# Designing a minibinder for a YbgC/FadM thioesterase

The target is a bacterial acyl-CoA thioesterase of the YbgC/FadM family.

Target sequence: MQIRIYYEDTDCMGIVYHTNYLKYCERARSEMFFSADKKEFLEEYNFVLREVKAVFKSPARLGDLIDVKTKYLNYDKYCIYLEQELYKEQLLLFKAQIKLAVTKDNKLFAIDDKILSLFKEK

Starting binder sequence: SPEFEFTINLVDPESAADQIIAAFKDMVEFSKEHNLGEEDVSRMFGFLAFLADKLPEKNARKAMKALEKLNKKRIAEIRAN

Co-folded model of the target and the binder:
Amino acid sequence: MQIRIYYEDTDCMGIVYHTNYLKYCERARSEMFFSADKKEFLEEYNFVLREVKAVFKSPARLGDLIDVKTKYLNYDKYCIYLEQELYKEQLLLFKAQIKLAVTKDNKLFAIDDKILSLFKEK
Amino acid sequence: SPEFEFTINLVDPESAADQIIAAFKDMVEFSKEHNLGEEDVSRMFGFLAFLADKLPEKNARKAMKALEKLNKKRIAEIRAN
């Protein structure tokens, strides 16, 4: 998924607010459902951030075209593990390892093949 | 160039708040070690504040109070140089 960095994404120095990196990662995850025509999953399930390992390599800047890459790592009973990376061309700017719990009706939901296929097929 | 990393587990709000504060303390020391500017420190403050905002109000307030204090102190130190 690609994102253009606009003035609203940046501080007065033209550097992207780091708070936006997790927002871009969340958009990329949601786009996996939209591009698969599975928008109803976002209405049925909640994907709750349980753990973040973040690595900051280089800042993103005003006008940059950022490619957000999402890689499925594995899952356990209730959680999906992803690696998400922000690239400017070939330069890695930011890497996060994300643990998401799946809930339905505010209760932990055991991951099934239906949910799993959405993250593995990208 | 030097890389900064941390891991925050958000399951237990009290532990998460402490982890966020500790991560920023580590960032402050990292900034001294590598002569990083206020922009780097401020960007990390923003990221950890965003994670803190995901916590229940009591824990978020605790984390934010500590982050703001540490951030103000570190920025003042950088500007004094």
């Amino acid at each position: 998924m690609q994102i253009r960095i606009y003035y609203e994404d940046t501080d007065c120095m033209g550097i992207v607010y780091h708070t936006n990196y997790l927002k871009y990662c969340e958009r990329a995850r949601s786009e996996m459902f939209f591009s698969a025509d599975k928008k109803e999953f976002l209405e049925e399930y909640n994907f709750v951030l349980r753990e973040v390992k973040a690595v900051f390599k280089s800042p993103a800047r005003l006008g940059d075209l950022i490619d957000v890459k999402t890689k499925y790592l594995n899952y356990d009973k209730y959680c999906i593990y992803l690696e998400q990376e922000l690239y400017k061309e070939q330069l890695l700017l930011f890497k996060a390892q994300i643990k998401l719990a799946v809930t339905k009706d505010n209760k932990l939901f055991a991951i099934d093949d239906k949910i799993l296929s959405l993250f593995k097929e990208k | 160039s030097p890389e900064f990393e941390f891991t925050i587990n958000l399951v237990d709000p009290e532990s998460a708040a402490d982890q966020i504060i500790a991560a920023f303390k580590d960032m402050v020391e990292f900034s001294k070690e590598h002569n990083l500017g206020e922009e780097d420190v401020s960007r990390m403050f923003g990221f950890l504040a965003f994670l803190a905002d995901k916590l229940p109000e009591k824990n978020a307030r605790k984390a934010m109070k500590a982050l703001e204090k540490l951030n103000k102190k570190r920025i003042a130190e950088i500007r004094a140089n």

Every structure here, and every effect of a sequence change, is a computer prediction rather than a measurement.

## The second helix and the paired strand

Variant 1. Does M to V at position 44 help or hurt binding? This methionine, in the binder's second helix, rests against target F56.

Result: It helps in the prediction, and this variant becomes the baseline on which further swaps are made. Valine still meets target F56, while binder E39, R43 and F47 gain contacts with target I15, P59 and V52, respectively. A shorter side chain may let the helix settle closer.

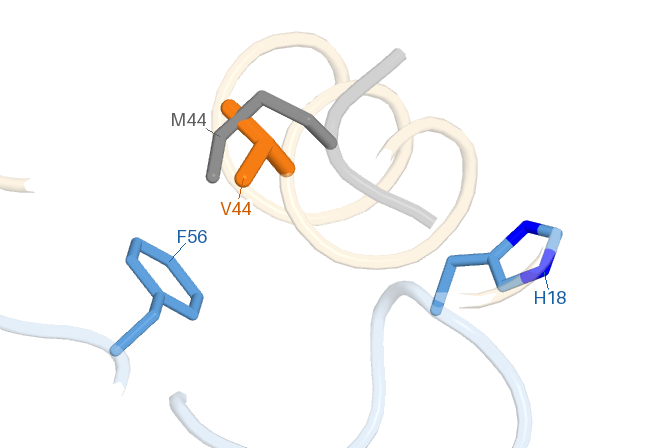
M to V at position 44 beside target H18 and F56, with the old side chain gray, the new one orange and target residues blue. Each close-up shows one of several predicted models, with close polar atoms joined by dashes; some don't hold up in repeat predictions, and the text doesn't count them.

Variant 2. Is S to Y at position 42 beneficial, detrimental or neutral? This second-helix serine has a backbone hydrogen bond with target H18.

Result: Neutral for predicted binding, so S42 stays. Tyrosine only grazes target H18, suggesting that the ring finds little to grip and the hydrogen bond is dispensable.

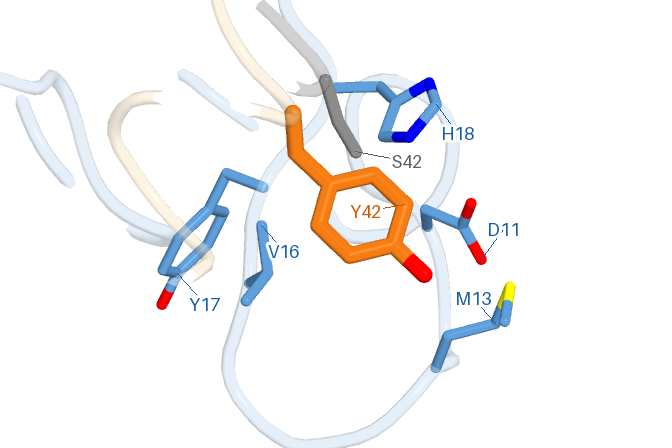
S to Y at position 42, with target V16, Y17 and H18.

Variant 3. With I to S at position 8, does the binder hold the target any differently? This isoleucine lies in the binder's strand, hydrogen-bonded backbone to backbone with target V52.

Result: Yes, its predicted hold is far weaker, and I8 stays. The variant cannot be placed reliably on the target. Serine could make the same backbone bond, so the likely loss is the branched, nonpolar side chain that favors a strand and may steady the fold.

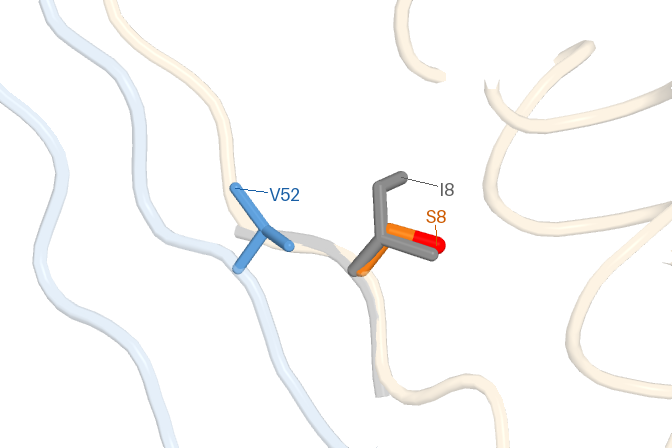
I to S at position 8, with target V52.

Variant 4. How does F to Y at position 50 look for binding? This second-helix ring lies against target L22 and K23.

Result: Unremarkable, with predicted binding about the same, so F50 stays. Tyrosine touches the same residues, and its hydroxyl seems to add little.

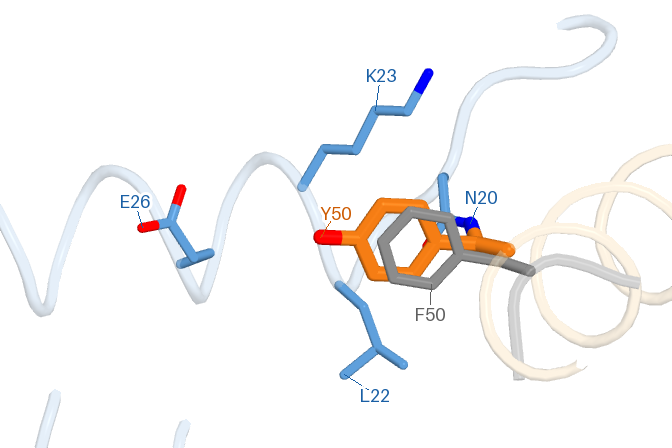
F to Y at position 50, with target N20, L22, K23 and E26.

Variant 5. Does I to E at position 8 leave less affinity than the baseline has? Again the swap replaces the strand residue whose backbone pairs with target V52.

Result: Yes, far less is predicted, and I8 stays. No dependable bound arrangement emerges. Serine and glutamate differ in size and charge but are both polar, which suggests that this position needs a hydrophobic side chain.

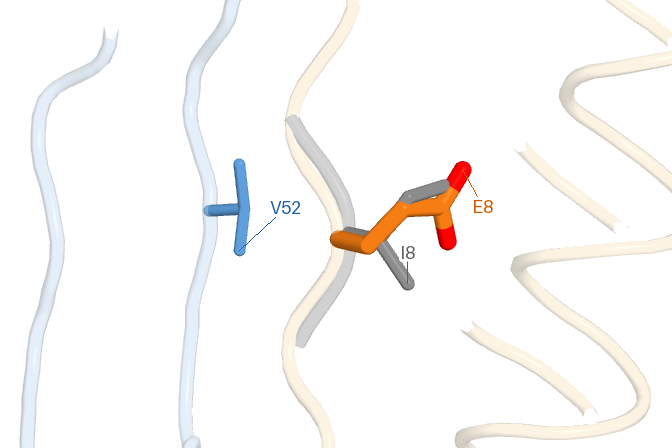
I to E at position 8, with target V52.

## The helix face and the end of the strand

Variant 6. Does R to T at position 43 help or hurt binding? In the baseline, this second-helix arginine touches target Y21 and P59.

Result: It helps predicted binding, and T43 joins V44 in the baseline. Threonine touches target Y21 and F56. Binder E39 trades target I15 for Y17, while binder D40 reaches target P59 and binder F50 reaches target N20. A compact, uncharged residue probably suits this aromatic patch better than a long, charged one.

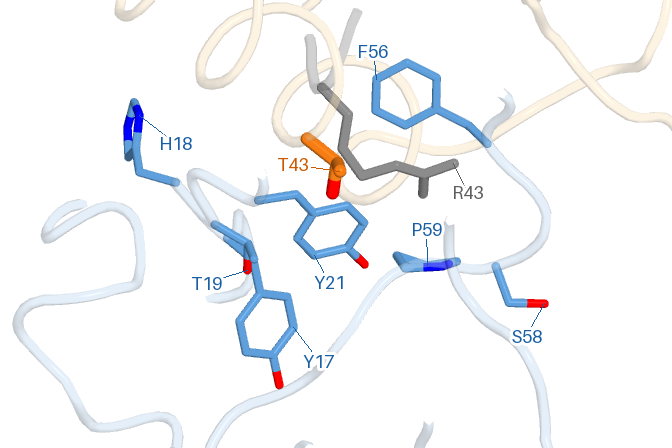
R to T at position 43, with target H18, Y21, F56 and P59.

Variant 7. Which label fits L to D at position 10: beneficial, detrimental or neutral? This loop leucine, just past the strand, leans on target L49 and R50 and shares a backbone hydrogen bond with the latter.

Result: Detrimental in the prediction, so L10 stays. Aspartate keeps the backbone bond and forms a salt bridge with target R50, but no longer reaches target L49. Binder N9 also loses its hydrogen bond to target E51, and binder E39 leaves target Y17. The new charge pair apparently cannot replace leucine's nonpolar contact.

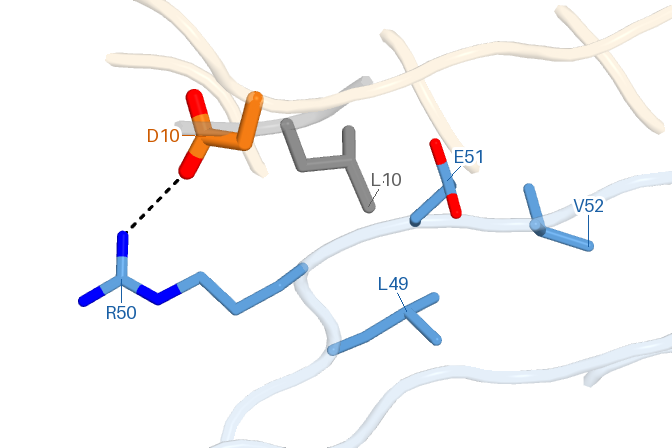
L to D at position 10, with target L49, R50 and E51.

Variant 8. Does E to L at position 38 change the binder's hold? This second-helix glutamate touches target V16.

Result: Not really; the modelled hold is much as before, and E38 stays. Leucine finds no consistent partner on the target. Binder S42 gains contact with target H18 as binder E39 loses target Y17. The original contact at position 38 probably contributes little.

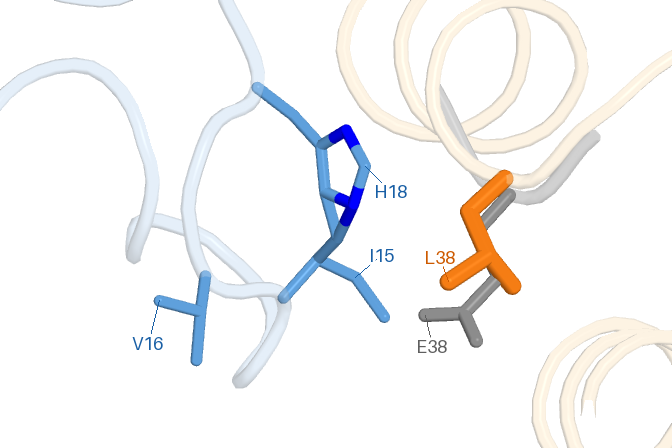
E to L at position 38, with target I15, V16 and H18.

Variant 9. How does binding look with N to H at position 9? This strand asparagine forms a hydrogen bond with target E51.

Result: Essentially unchanged in the prediction, so N9 stays. Histidine also hydrogen-bonds to target E51 and lies against it, so either side chain appears able to do the job.

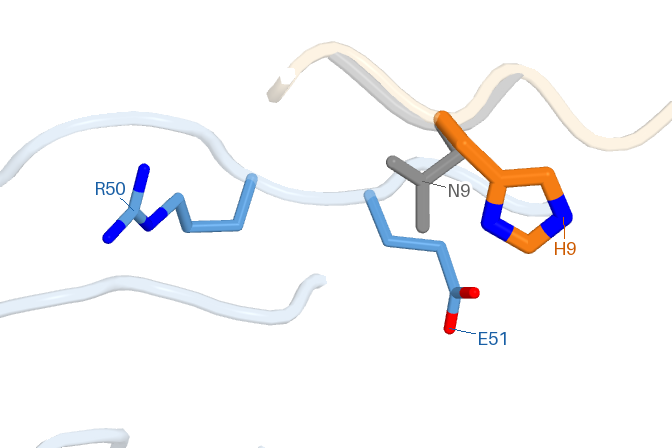
N to H at position 9, with target R50 and E51.

## Around target F56 and along its strand

Variant 10. Does V to F at position 44 lower affinity relative to the baseline? This second-helix valine sits against target F56.

Result: Yes, predicted affinity falls sharply, and V44 stays. Phenylalanine still touches target F56, but binder F47 loses target V52 and binder E39 loses target Y17. With valine ahead of both methionine and phenylalanine, bulk here seems to keep the helix from seating well.

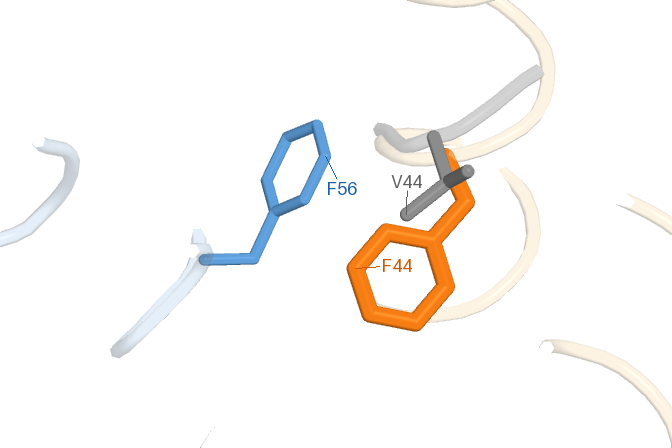
V to F at position 44, with target F56.

Variant 11. Does T to S at position 7 help or hurt? This strand threonine touches target E51 and K53.

Result: It hurts predicted binding, so T7 stays. Serine reaches only target K53, and the hydrogen bond from binder N9 to target E51 disappears. Threonine's extra methyl group likely adds contact and helps keep the backbone extended.

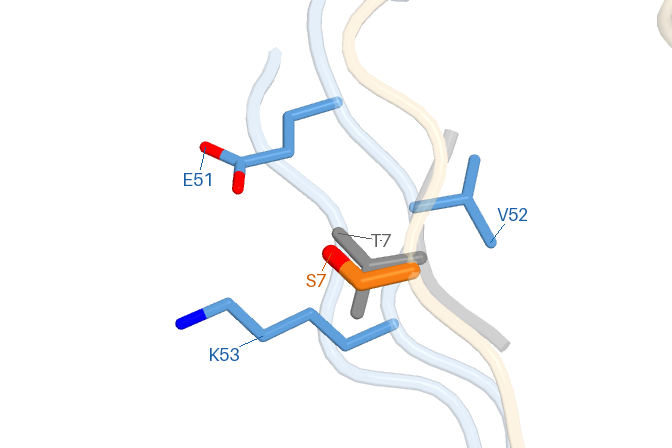
T to S at position 7, with target E51, V52 and K53.

Variant 12. Is F to V at position 6 beneficial, detrimental or neutral? This strand phenylalanine pairs its backbone with target A54 and nestles against target A54 and F56.

Result: Beneficial for predicted binding, and V6 joins T43 and V44 in the baseline. Valine gives up the packing against target A54 but keeps the backbone bond and the contact with target F56. Binder F4 now rests on target F56 too. Valine favors strands, and its smaller size may make room for that neighboring ring.

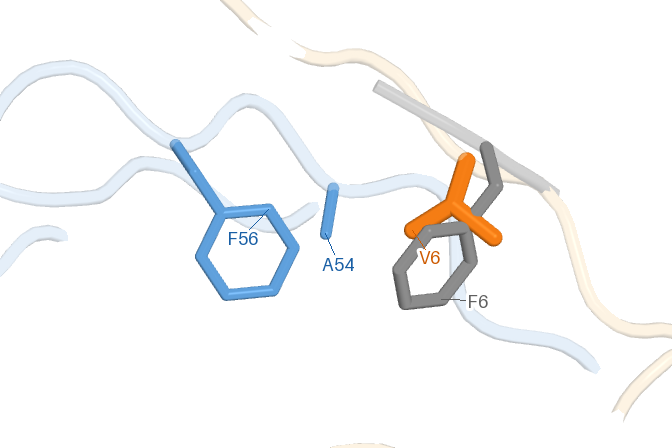
F to V at position 6, with target A54 and F56.

Variant 13. With E to G at position 39, does the binder hold on any differently? This second-helix glutamate now touches target P59 and forms a salt bridge with target R61.

Result: Not appreciably in the prediction, so E39 stays. Glycine loses the salt bridge and merely brushes target I15, V16 and P59. The charge pair may be worth little because water competes for both partners.

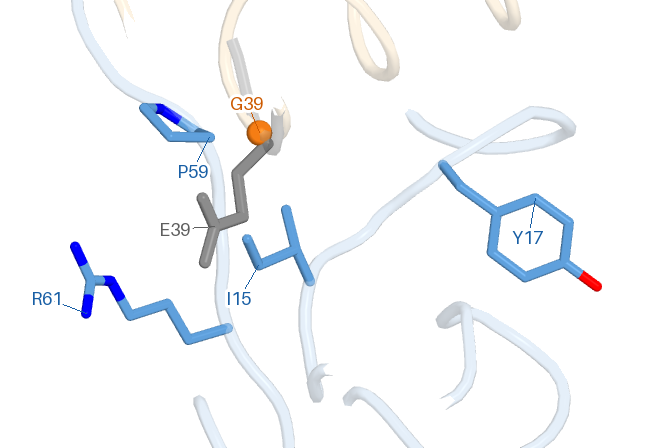
E to G at position 39, with target I15, P59 and R61.

Variant 14. How does T to F at position 43 look for binding? This second-helix threonine sits against target Y21 and F56.

Result: Very poor; predicted binding deteriorates greatly, and T43 stays. Phenylalanine contacts target H18, Y21, F56, S58, P59 and F94, with a backbone hydrogen bond to that histidine. Binder D40 loses target P59, while binder E39 and F50 pick up target I15 and T19, respectively. The added contacts do not explain the drop, though they may reflect a ring crowded into too small a space.

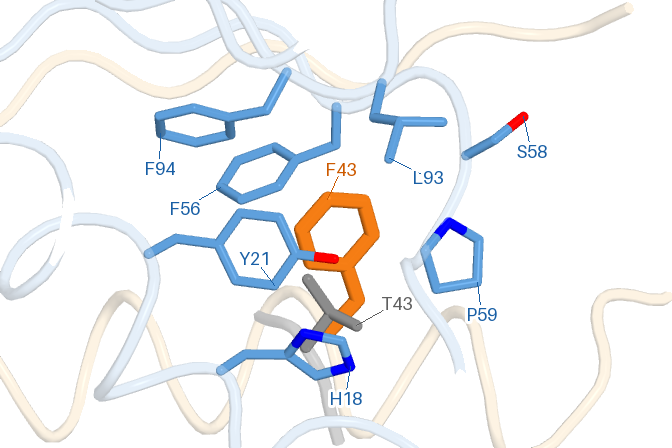
T to F at position 43, with target H18, Y21, F56, S58, P59 and F94.

## The strand's two ends and the third helix

Variant 15. Does F to M at position 4 leave less affinity than the baseline has? This phenylalanine opens the strand, pairing its backbone with target F56 and resting against that residue.

Result: Yes, less is predicted, so F4 stays. Methionine keeps only the backbone bond. A flexible chain probably covers this spot less well than a flat, rigid ring.

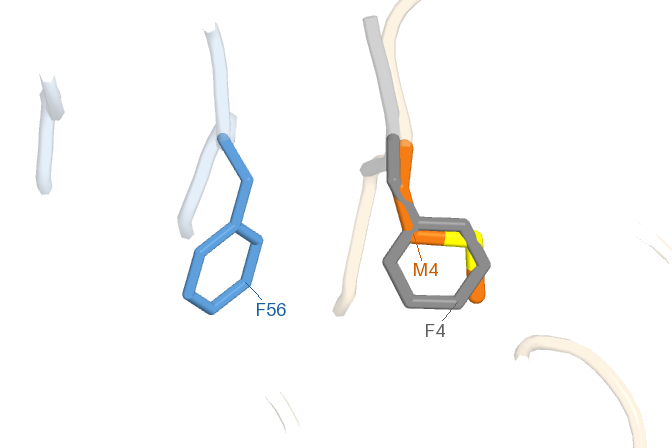
F to M at position 4, with target F56.

Variant 16. Does I to K at position 75 help or hurt? This isoleucine, in the binder's third helix, touches target V16.

Result: Neither, by the prediction, and I75 stays. Lysine makes no lasting contact with the target, suggesting that the isoleucine's contact is incidental.

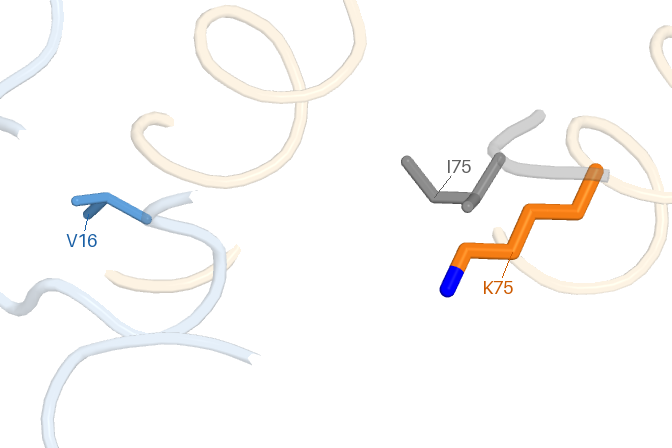
I to K at position 75, with target V16.

Variant 17. Is L to K at position 10 beneficial, detrimental or neutral? The loop leucine lies against target L49 and R50, its backbone bonded to the latter.

Result: Strongly detrimental to predicted binding, so L10 stays. Lysine retains just the backbone bond. Binder F4 no longer rests on target F56, nor binder T7 on target E51. Lost nonpolar contact, perhaps compounded by repulsion from target R50, may loosen the whole strand.

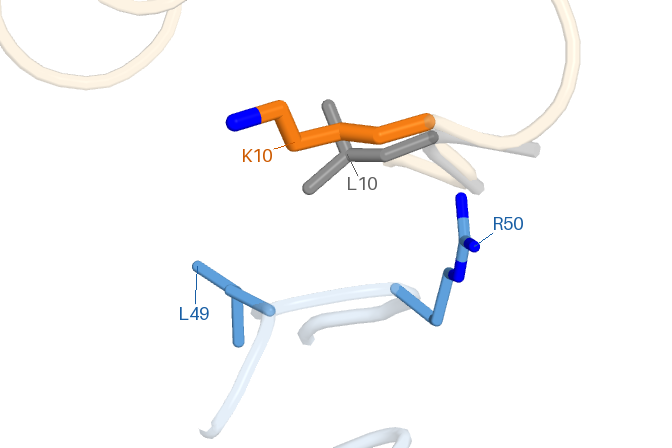
L to K at position 10, with target L49 and R50.

## The whole interface

The best design is variant 12, which combines F to V at position 6, R to T at position 43 and M to V at position 44. It is predicted to bind far better than the start, with a confidently modelled interface.

Final binder sequence: SPEFEVTINLVDPESAADQIIAAFKDMVEFSKEHNLGEEDVSTVFGFLAFLADKLPEKNARKAMKALEKLNKKRIAEIRAN

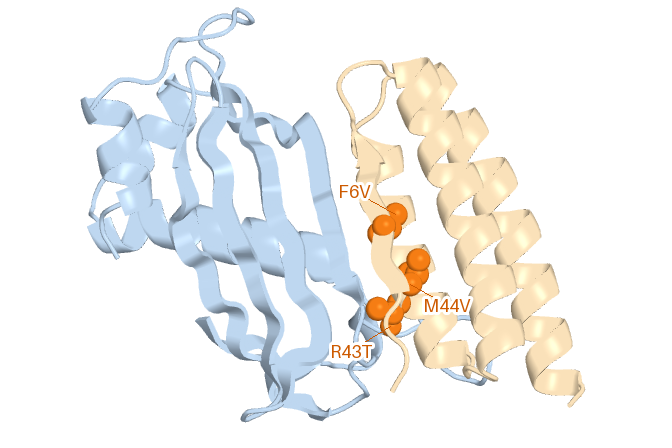
The final complex, with the target pale blue, the binder pale orange and side chains that differ from the start as orange spheres.

The predictions favor a binder that pairs its backbone at positions 4, 6, 8 and 10 with target F56, A54, V52 and R50, respectively. Side chains matter along this stretch too: an aromatic ring at 4, compact valine at 6, branched threonine at 7, and hydrophobic isoleucine and leucine at 8 and 10. Position 9 accepts asparagine or histidine as a partner for target E51.

On the binder's second helix, they favor small, branched residues at 43 and 44 against target F56. Nearby, binder F47, which no swap tests, spans target L22, V52, A54, F56 and F94, and position 50 accepts phenylalanine or tyrosine. The swaps at binder positions 38, 39, 42 and 75 make little difference.

The predictions argue against bulky residues at binder positions 43 and 44, polar ones at 8, either charge at 10, and removing the ring at 4 or the methyl at 7. They favor a snug, largely nonpolar fit over added bulk or extra salt bridges.